Point mutations in a minibinder against a Chromobacterium phage tail protein

The target is a phage tail protein from Chromobacterium.

Target sequence: MNQTVKLTSAITLNGVKTDTMTMREPTVGDQLSARKVAGADDGEYELHMFASVLGCAPSDLHQLTMFDYAELQKAWFRLVSRDESAGGEPR

Starting binder sequence: MSEEELEREYKKAFEGMARELRRMIKKTKSPDLKFKMKMLAAMIRGIEPEDYEREYDEISRSFEKLVREFEEEQQ

A model of the two together, with the target as the first chain:
């Protein structure tokens, strides 16, 4: 499952100006890894979590406006809270 | 009920959920649960009035699930 996030302000990734990011579904492994690196720092935890699921470096996310950062938060929640009946009915 | 009246009732419901999320965020001891609550709060802040009716059931179910997790943590 993926969520595409359209940025209102493009950022640069690997030398390419980008206005669209793709978030993969977060896993338990992503949570454990992000927490291990961040310790008690909630801000570092969020950056590492998003970097992992977006496939970029945590420092790349420093380029985001706070408005666009909120879009990442929404996408994350949609991915972890998706209903079993949504498009892929319970089997 | 008129469309305007229904919109106001949805808005009140979303605002109530956002208020409860802020309260639970301050009290929860689980960083993972806090993160989920912050993300749902962001989702609620972004809902446009034209989407209220369509989004309400999913948001309400997600909210109720987080409330149950919070209550289990407090017990």
């Amino acid at each position: 499952m993926n969520q595409t996030v359209k940025l209102t302000s493009a950022i640069t990734l690997n030398g390419v100006k980008t206005d669209t990011m793709t978030m993969r579904e977060p896993t338990v492994g992503d949570q454990l890894s992000a927490r291990k690196v961040a310790g008690a720092d909630d801000g570092e935890y969020e950056l590492h979590m998003f970097a992992s699921v977006l496939g970029c470096a945590p420092s790349d996310l420093h380029q985001l406006t706070m408005f666009d950062y909120a879009e990442l938060q929404k996408a994350w929640f949609r991915l972890v809270s998706r209903d079993e009946s949504a498009g892929g009915e319970p089997r | 009920m008129s469309e305007e009246e229904l919109e106001r009732e949805y808005k009140k419901a979303f605002e109530g959920m956002a208020r409860e999320l802020r309260r639970m965020i301050k009290k929860t001891k689980s960083p993972d649960l806090k993160f989920k609550m912050k993300m749902l709060a962001a989702m609620i802040r972004g809902i446009e009035p034209e989407d209220y009716e369509r989004e309400y059931d999913e948001i309400s179910r997600s909210f109720e699930k987080l409330v149950r997790e919070f209550e289990e943590e407090q017990q």

All structures and effects on binding described here are computational predictions, not measurements.

1. The starting binder is the initial reference. p.Lys38Tyr replaces a helix 2 lysine that forms a salt bridge with target Glu46. The model predicts impaired binding. The mutant has no reliable placement on the target, but loss of a positive charge beside an acidic surface is a plausible cause.

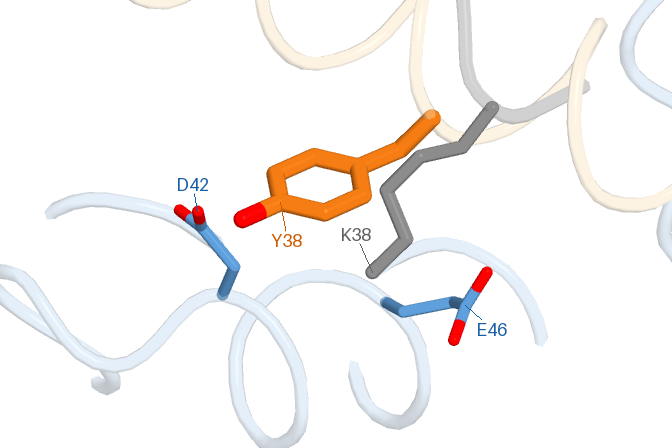
Binder p.Lys38Tyr near target Asp42 and Glu46, with the old side chain gray, the new one orange and target residues blue. These views use one predicted model apiece and draw its polar contacts as dashes; a bond that most other predictions lack is treated as absent in the text.

2. Binder Phe35, in helix 2, nestles among target Tyr45, Glu46, Met49, Phe50 and Trp76. Where p.Phe35Leu is made, predicted affinity slips. The binding geometry becomes uncertain; leucine may be too small to fill this largely aromatic pocket.

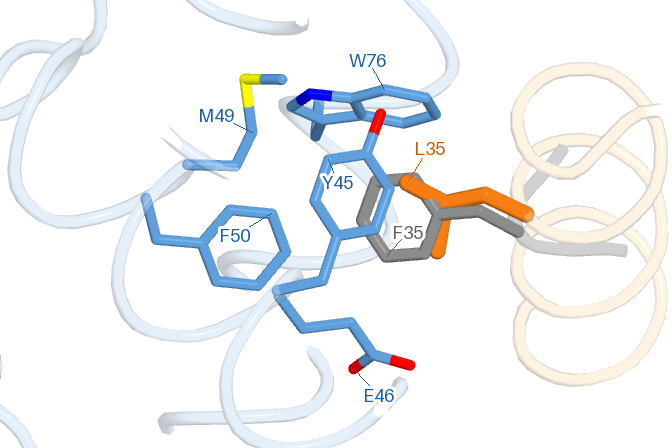
Binder p.Phe35Leu with target Tyr45, Glu46, Met49, Phe50 and Trp76.

3. p.Phe35Tyr adds a hydroxyl to the ring in the same pocket. In this variant, the modelled interaction is weakened. Again no dependable complex emerges. Burying a polar group may be costly, and the two substitutions together suggest a close fit to phenylalanine.

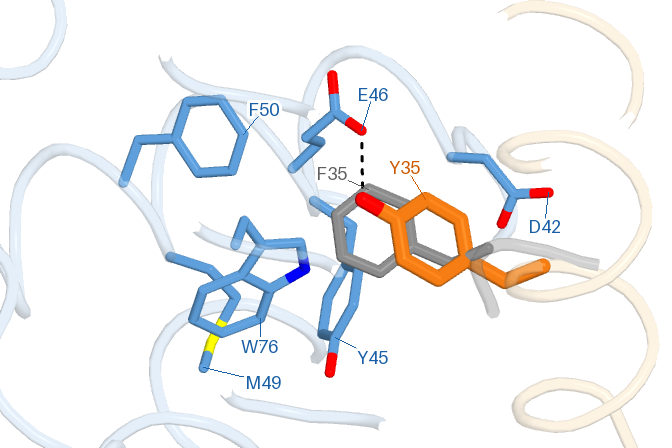
Binder p.Phe35Tyr with target Tyr45, Glu46, Met49, Phe50 and Trp76.

4. p.Ala42Val changes a helix 2 residue touching target Gln73, and the accompanying p.Glu58Asn changes a helix 3 residue with no stable partner. The model predicts improved binding, and this mutant becomes the reference. Val42 reaches target Lys74 as well as Gln73, Asn58 grazes target Ser81 and Ser85, and binder Asp32 gains a salt bridge to target Arg35. Fuller packing or the new polar contacts could be responsible; the two mutations' contributions cannot be separated.

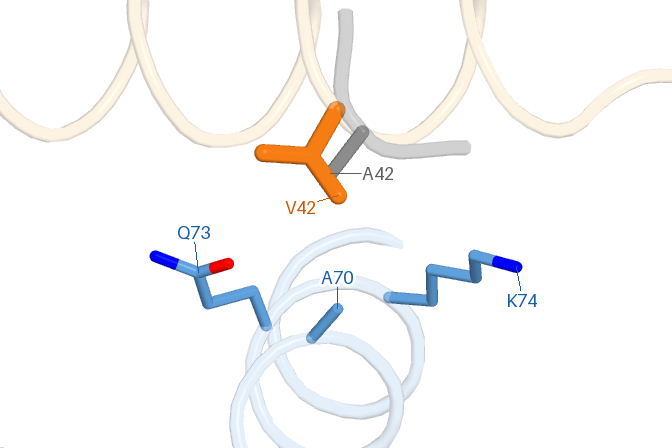
Binder p.Ala42Val with target Ala70, Gln73 and Lys74.

5. Binder Met43, in helix 2, lies against target Phe77 and Arg78. With p.Met43Phe, computed affinity climbs sharply, and the mutation is carried forward. Phe43 keeps both partners and adds target Lys74. A rigid ring probably suits the neighboring aromatic ring and the long aliphatic stems of the basic residues.

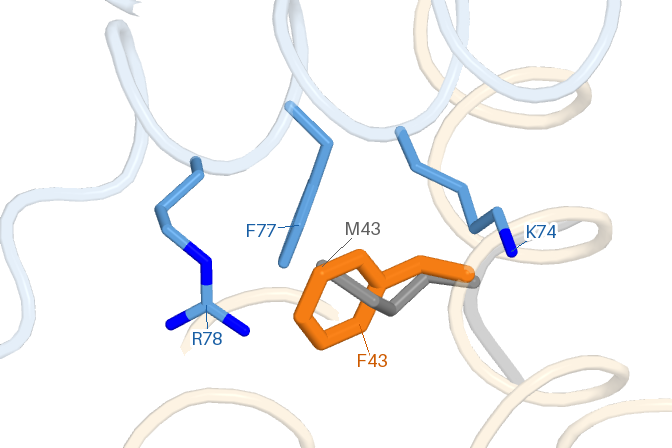
Binder p.Met43Phe with target Lys74, Phe77 and Arg78.

6. p.Lys34Ser and p.Met39Ile together alter helix 2, where Lys34 forms a salt bridge with target Asp42 and Met39 contacts target Gln73 and Trp76. The predicted interaction is greatly weakened. Ser34 has no lasting partner, while Ile39 retains methionine's contacts and adds target Phe77. Binder Asp32 loses target Gln31 and Tyr45, and binder Phe35 loses target Met49. The missing charge, the branched side chain or both may unseat the helix.

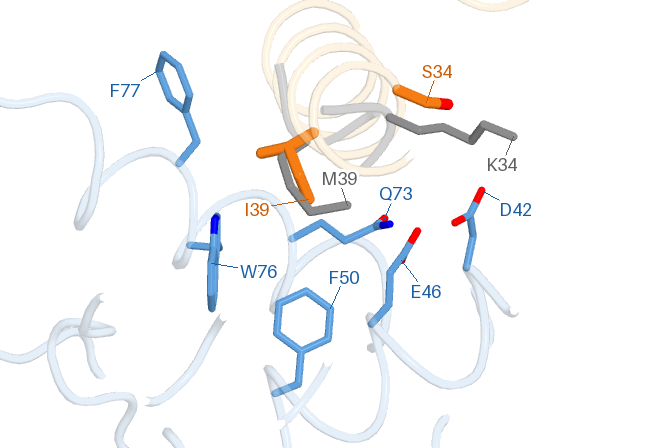
Binder p.Lys34Ser and p.Met39Ile with target Asp42, Gln73, Trp76 and Phe77.

7. p.Leu40Gln replaces a helix 2 leucine resting against target Phe77. Modelling indicates impaired binding. Gln40 still meets Phe77, and binder Pro31 and Ile59 gain contacts with target Arg35 and Phe77, respectively, but binder Asn58 loses a hydrogen bond to target Ser81. A polar amide is probably a poorer partner for the aromatic ring.

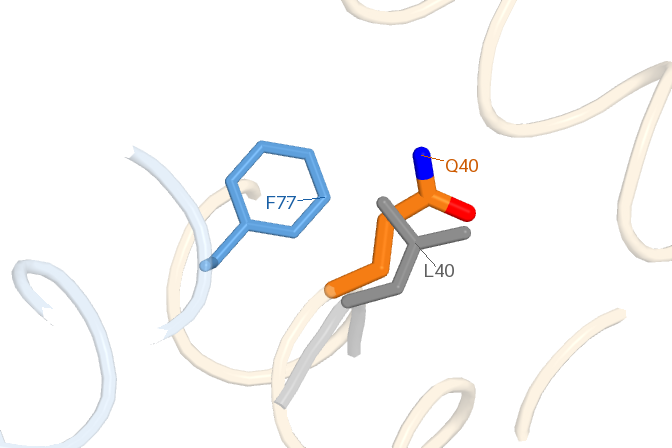
Binder p.Leu40Gln beside target Phe77.

8. Binder Leu6, in helix 1, makes no persistent target contact. Where p.Leu6Glu is made, predicted affinity is essentially preserved, and the reference stands. Glu6 also stays clear of the target, which likely explains the tolerance.

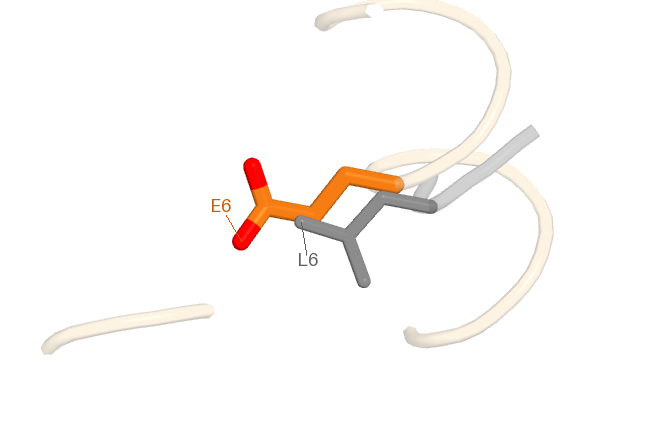
Binder p.Leu6Glu, with no target residue close enough to draw.

9. p.Val42Ala and p.Phe43Met restore two starting residues. In the reference, Val42 touches target Ala70, Gln73 and Lys74, and Phe43 touches target Lys74, Phe77 and Arg78. The modelled interaction is much weakened. Ala42 keeps only Gln73, while Met43 retains all of the ring's partners. Binder Met39 gains target Phe50, and binder Asp32 loses target Tyr45. The result fits the benefit of phenylalanine in mutant 5, although valine's share remains unresolved.

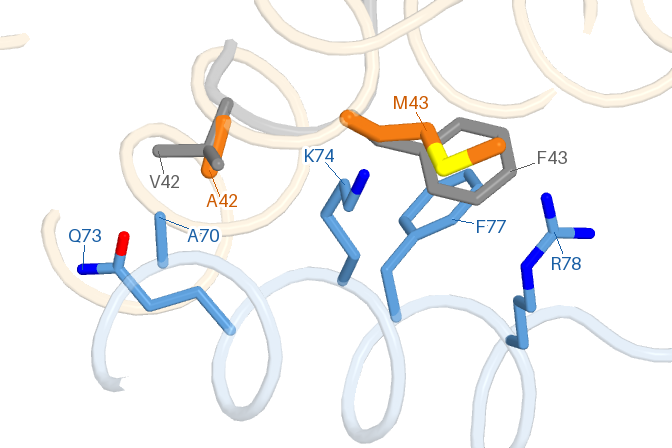
Binder p.Val42Ala and p.Phe43Met with target Ala70, Gln73, Lys74, Phe77 and Arg78.

10. p.Met39Glu puts a carboxylate where the binder's methionine meets target Gln73 and Trp76. The model predicts severely impaired binding. It finds no trustworthy arrangement of the complex, perhaps because a charge is costly to bury beside tryptophan.

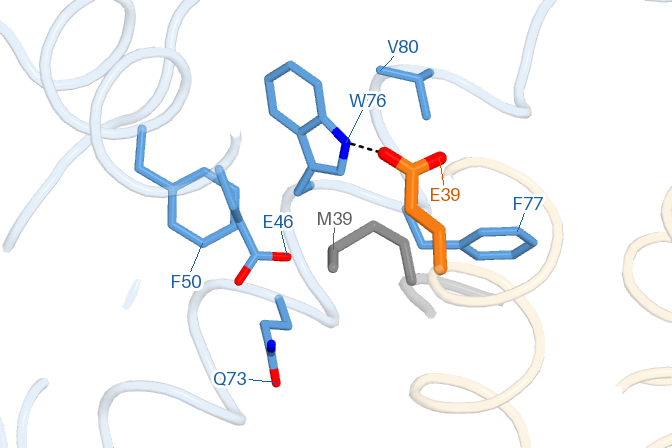
Binder p.Met39Glu with target Glu46, Phe50, Gln73, Trp76 and Phe77.

11. Binder Glu55, in helix 3, forms a salt bridge with target Arg78. With p.Glu55Gln, expected affinity slips. Gln55 instead hydrogen-bonds to target Glu89, and binder Asp32 loses target Tyr45. Since the side chains are similar in size, the negative charge is probably what matters.

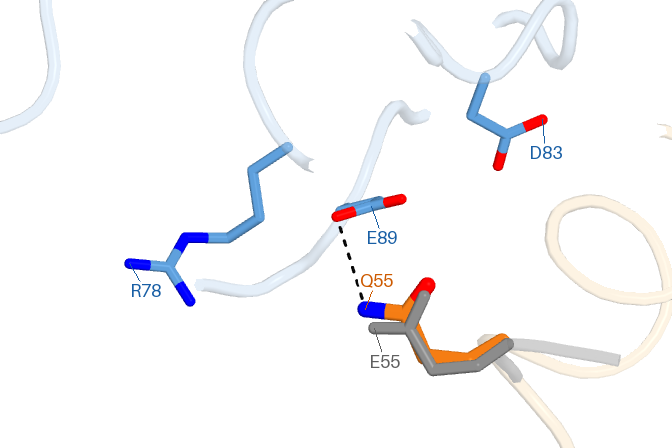
Binder p.Glu55Gln with target Arg78, Asp83 and Glu89.

12. p.Val42Ile enlarges the binder side chain adjoining target Ala70, Gln73 and Lys74. The computed interaction is roughly preserved, and valine is retained. Ile42 contacts Gln73 and Lys74. Binder Pro31 gains target Arg35, while binder Asp32 loses target Gln31 and Tyr45. The site apparently accommodates the extra carbon without benefiting from it.

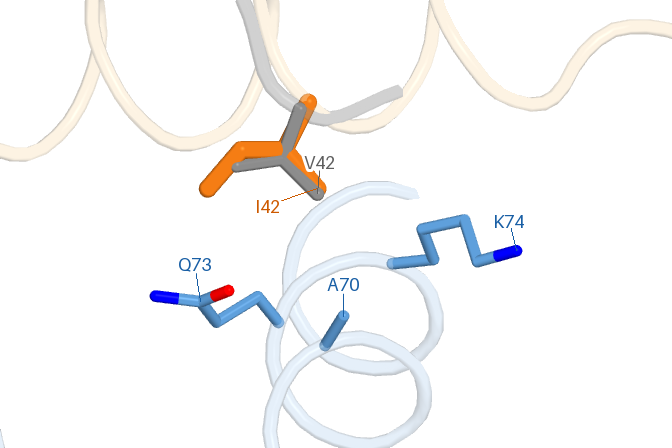
Binder p.Val42Ile with target Ala70, Gln73 and Lys74.

13. p.Lys34Leu is combined with p.Met39Ile, replacing the lysine paired with target Asp42 and the methionine against target Gln73 and Trp76. Predicted binding is strongly impaired. Leu34 only brushes Asp42, and binder Ile39 and Ile59 both gain target Phe77. Binder Asp32 and Phe35 lose the same contacts as in mutant 6. Both mutants remove the salt bridge and introduce Ile39, so neither change can be singled out.

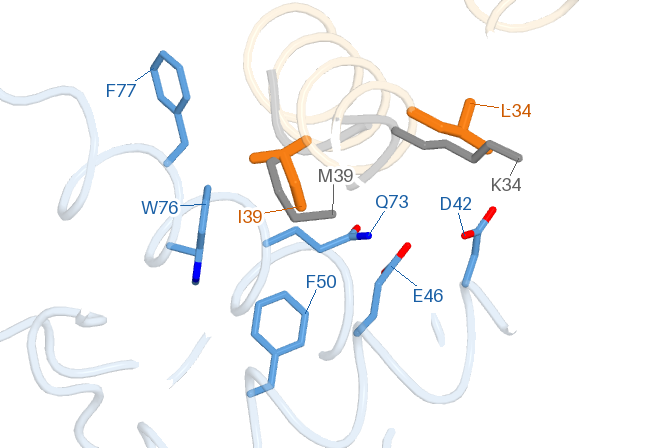
Binder p.Lys34Leu and p.Met39Ile with target Asp42, Gln73, Trp76 and Phe77.

14. p.Leu40Tyr exchanges the binder leucine beside target Phe77 for an aromatic residue. Modelled affinity falls steeply. Tyr40 still touches Phe77, but the salt bridge between binder Glu55 and target Arg78 disappears. The bulky, polar-tipped ring may disturb the fit of the neighboring helix.

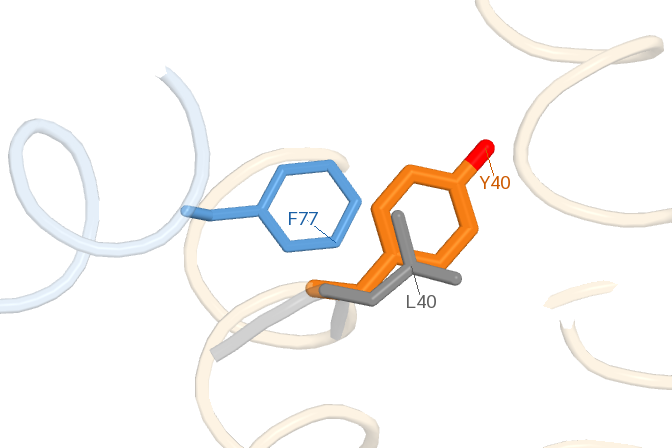
Binder p.Leu40Tyr beside target Phe77.

15. p.Leu40Met places a flexible side chain at the same contact with target Phe77. The predicted interaction is about the same, so leucine stays. Met40 maintains the contact; binder Met39 gains Phe77 as binder Ser62 loses it. Binder Lys38 adds a salt bridge to target Asp42, and binder Asn58 shifts its hydrogen bond to the backbone of target Ser81. Position 40 seems to need a nonpolar residue of moderate size.

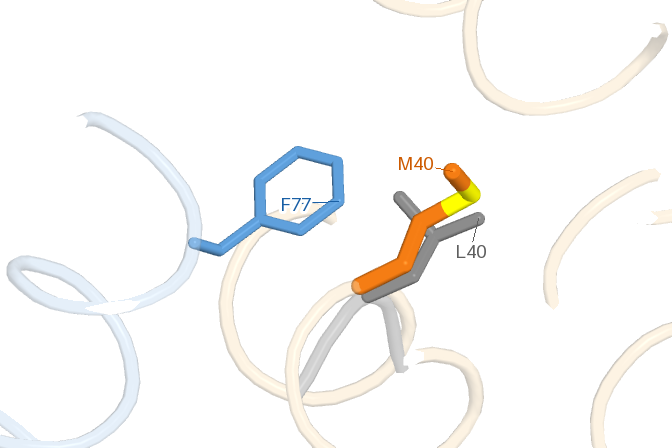
Binder p.Leu40Met beside target Phe77.

16. p.Met39Leu substitutes another hydrophobic residue for the binder methionine touching target Gln73 and Trp76. The model predicts greatly impaired binding. Leu39 keeps both partners, and only the contact of binder Asp32 with target Tyr45 is lost, which hardly explains so large an effect. The site may need methionine's unbranched, flexible shape as well as its nonpolar character, an inference also consistent with the isoleucine and glutamate mutants.

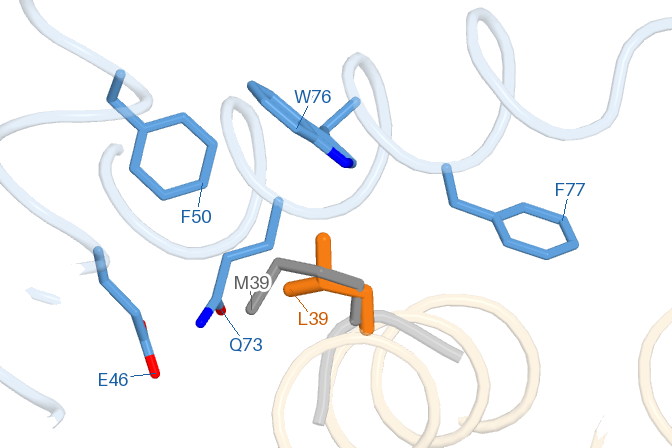
Binder p.Met39Leu with target Phe50, Gln73, Trp76 and Phe77.

17. Binder Pro31, in helix 2, touches Ala40 in a target loop. Where p.Pro31Ile is made, predicted affinity climbs, and the mutant becomes the reference. Ile31 contacts target Arg35, Asp42 and Tyr45 in addition to Ala40. Binder Lys38 gains a salt bridge to target Asp42, while binder Asp32 loses target Gln31. The larger side chain probably covers surface that proline cannot reach.

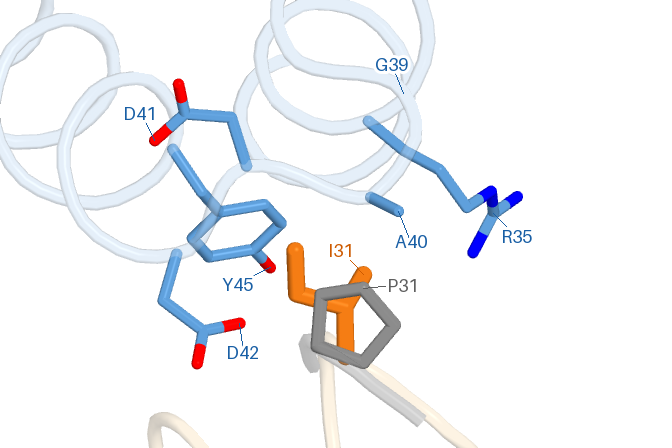
Binder p.Pro31Ile with target Arg35, Ala40, Asp42 and Tyr45.

Mutant 17 is the best design overall, carrying p.Pro31Ile, p.Ala42Val, p.Met43Phe and p.Glu58Asn. Its interface is modelled with confidence, and its predicted binding is far better than that of the starting binder.

Final binder sequence: MSEEELEREYKKAFEGMARELRRMIKKTKSIDLKFKMKMLAVFIRGIEPEDYEREYDNISRSFEKLVREFEEEQQ

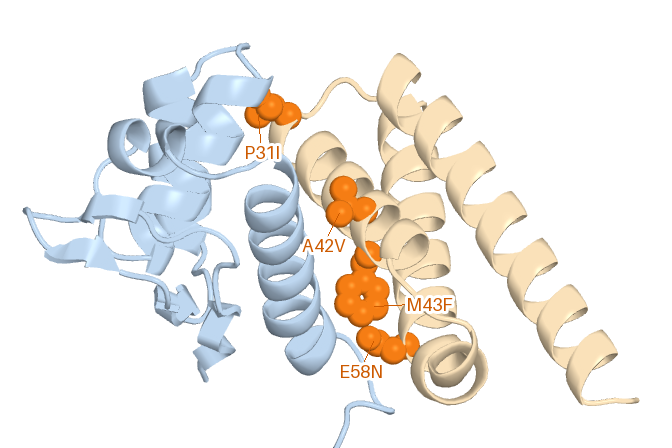
The final complex, with the target pale blue, the binder pale orange and side chains that differ from the start as orange spheres.

Against this target, the predictions favor a closely fitted hydrophobic face on binder helix 2. Its center is Phe35, in the pocket lined by target Tyr45, Met49, Phe50 and Trp76, together with Met39 against target Gln73 and Trp76. Binder position 40 suits leucine or methionine beside target Phe77, and position 42 accepts valine or isoleucine near target Gln73. At the ends of the face, the model prefers isoleucine at 31, against target Ala40 and Tyr45, and phenylalanine at 43, against target Lys74, Phe77 and Arg78.

Around this face, the predictions favor complementary charges: binder Lys38 opposite target Asp42 and Glu46, and binder Glu55 opposite target Arg78. The final model also pairs binder Lys34 with target Asp42, binder Asp32 with target Arg35, and binder Asn58 with target Ser81 and Ser85, although none of these positions is tested alone. The changes predicted to be worth avoiding are removal of the charge at 38 or 55, glutamine or tyrosine at 40, glutamate at 39, and even seemingly conservative substitutions at 35 and 39.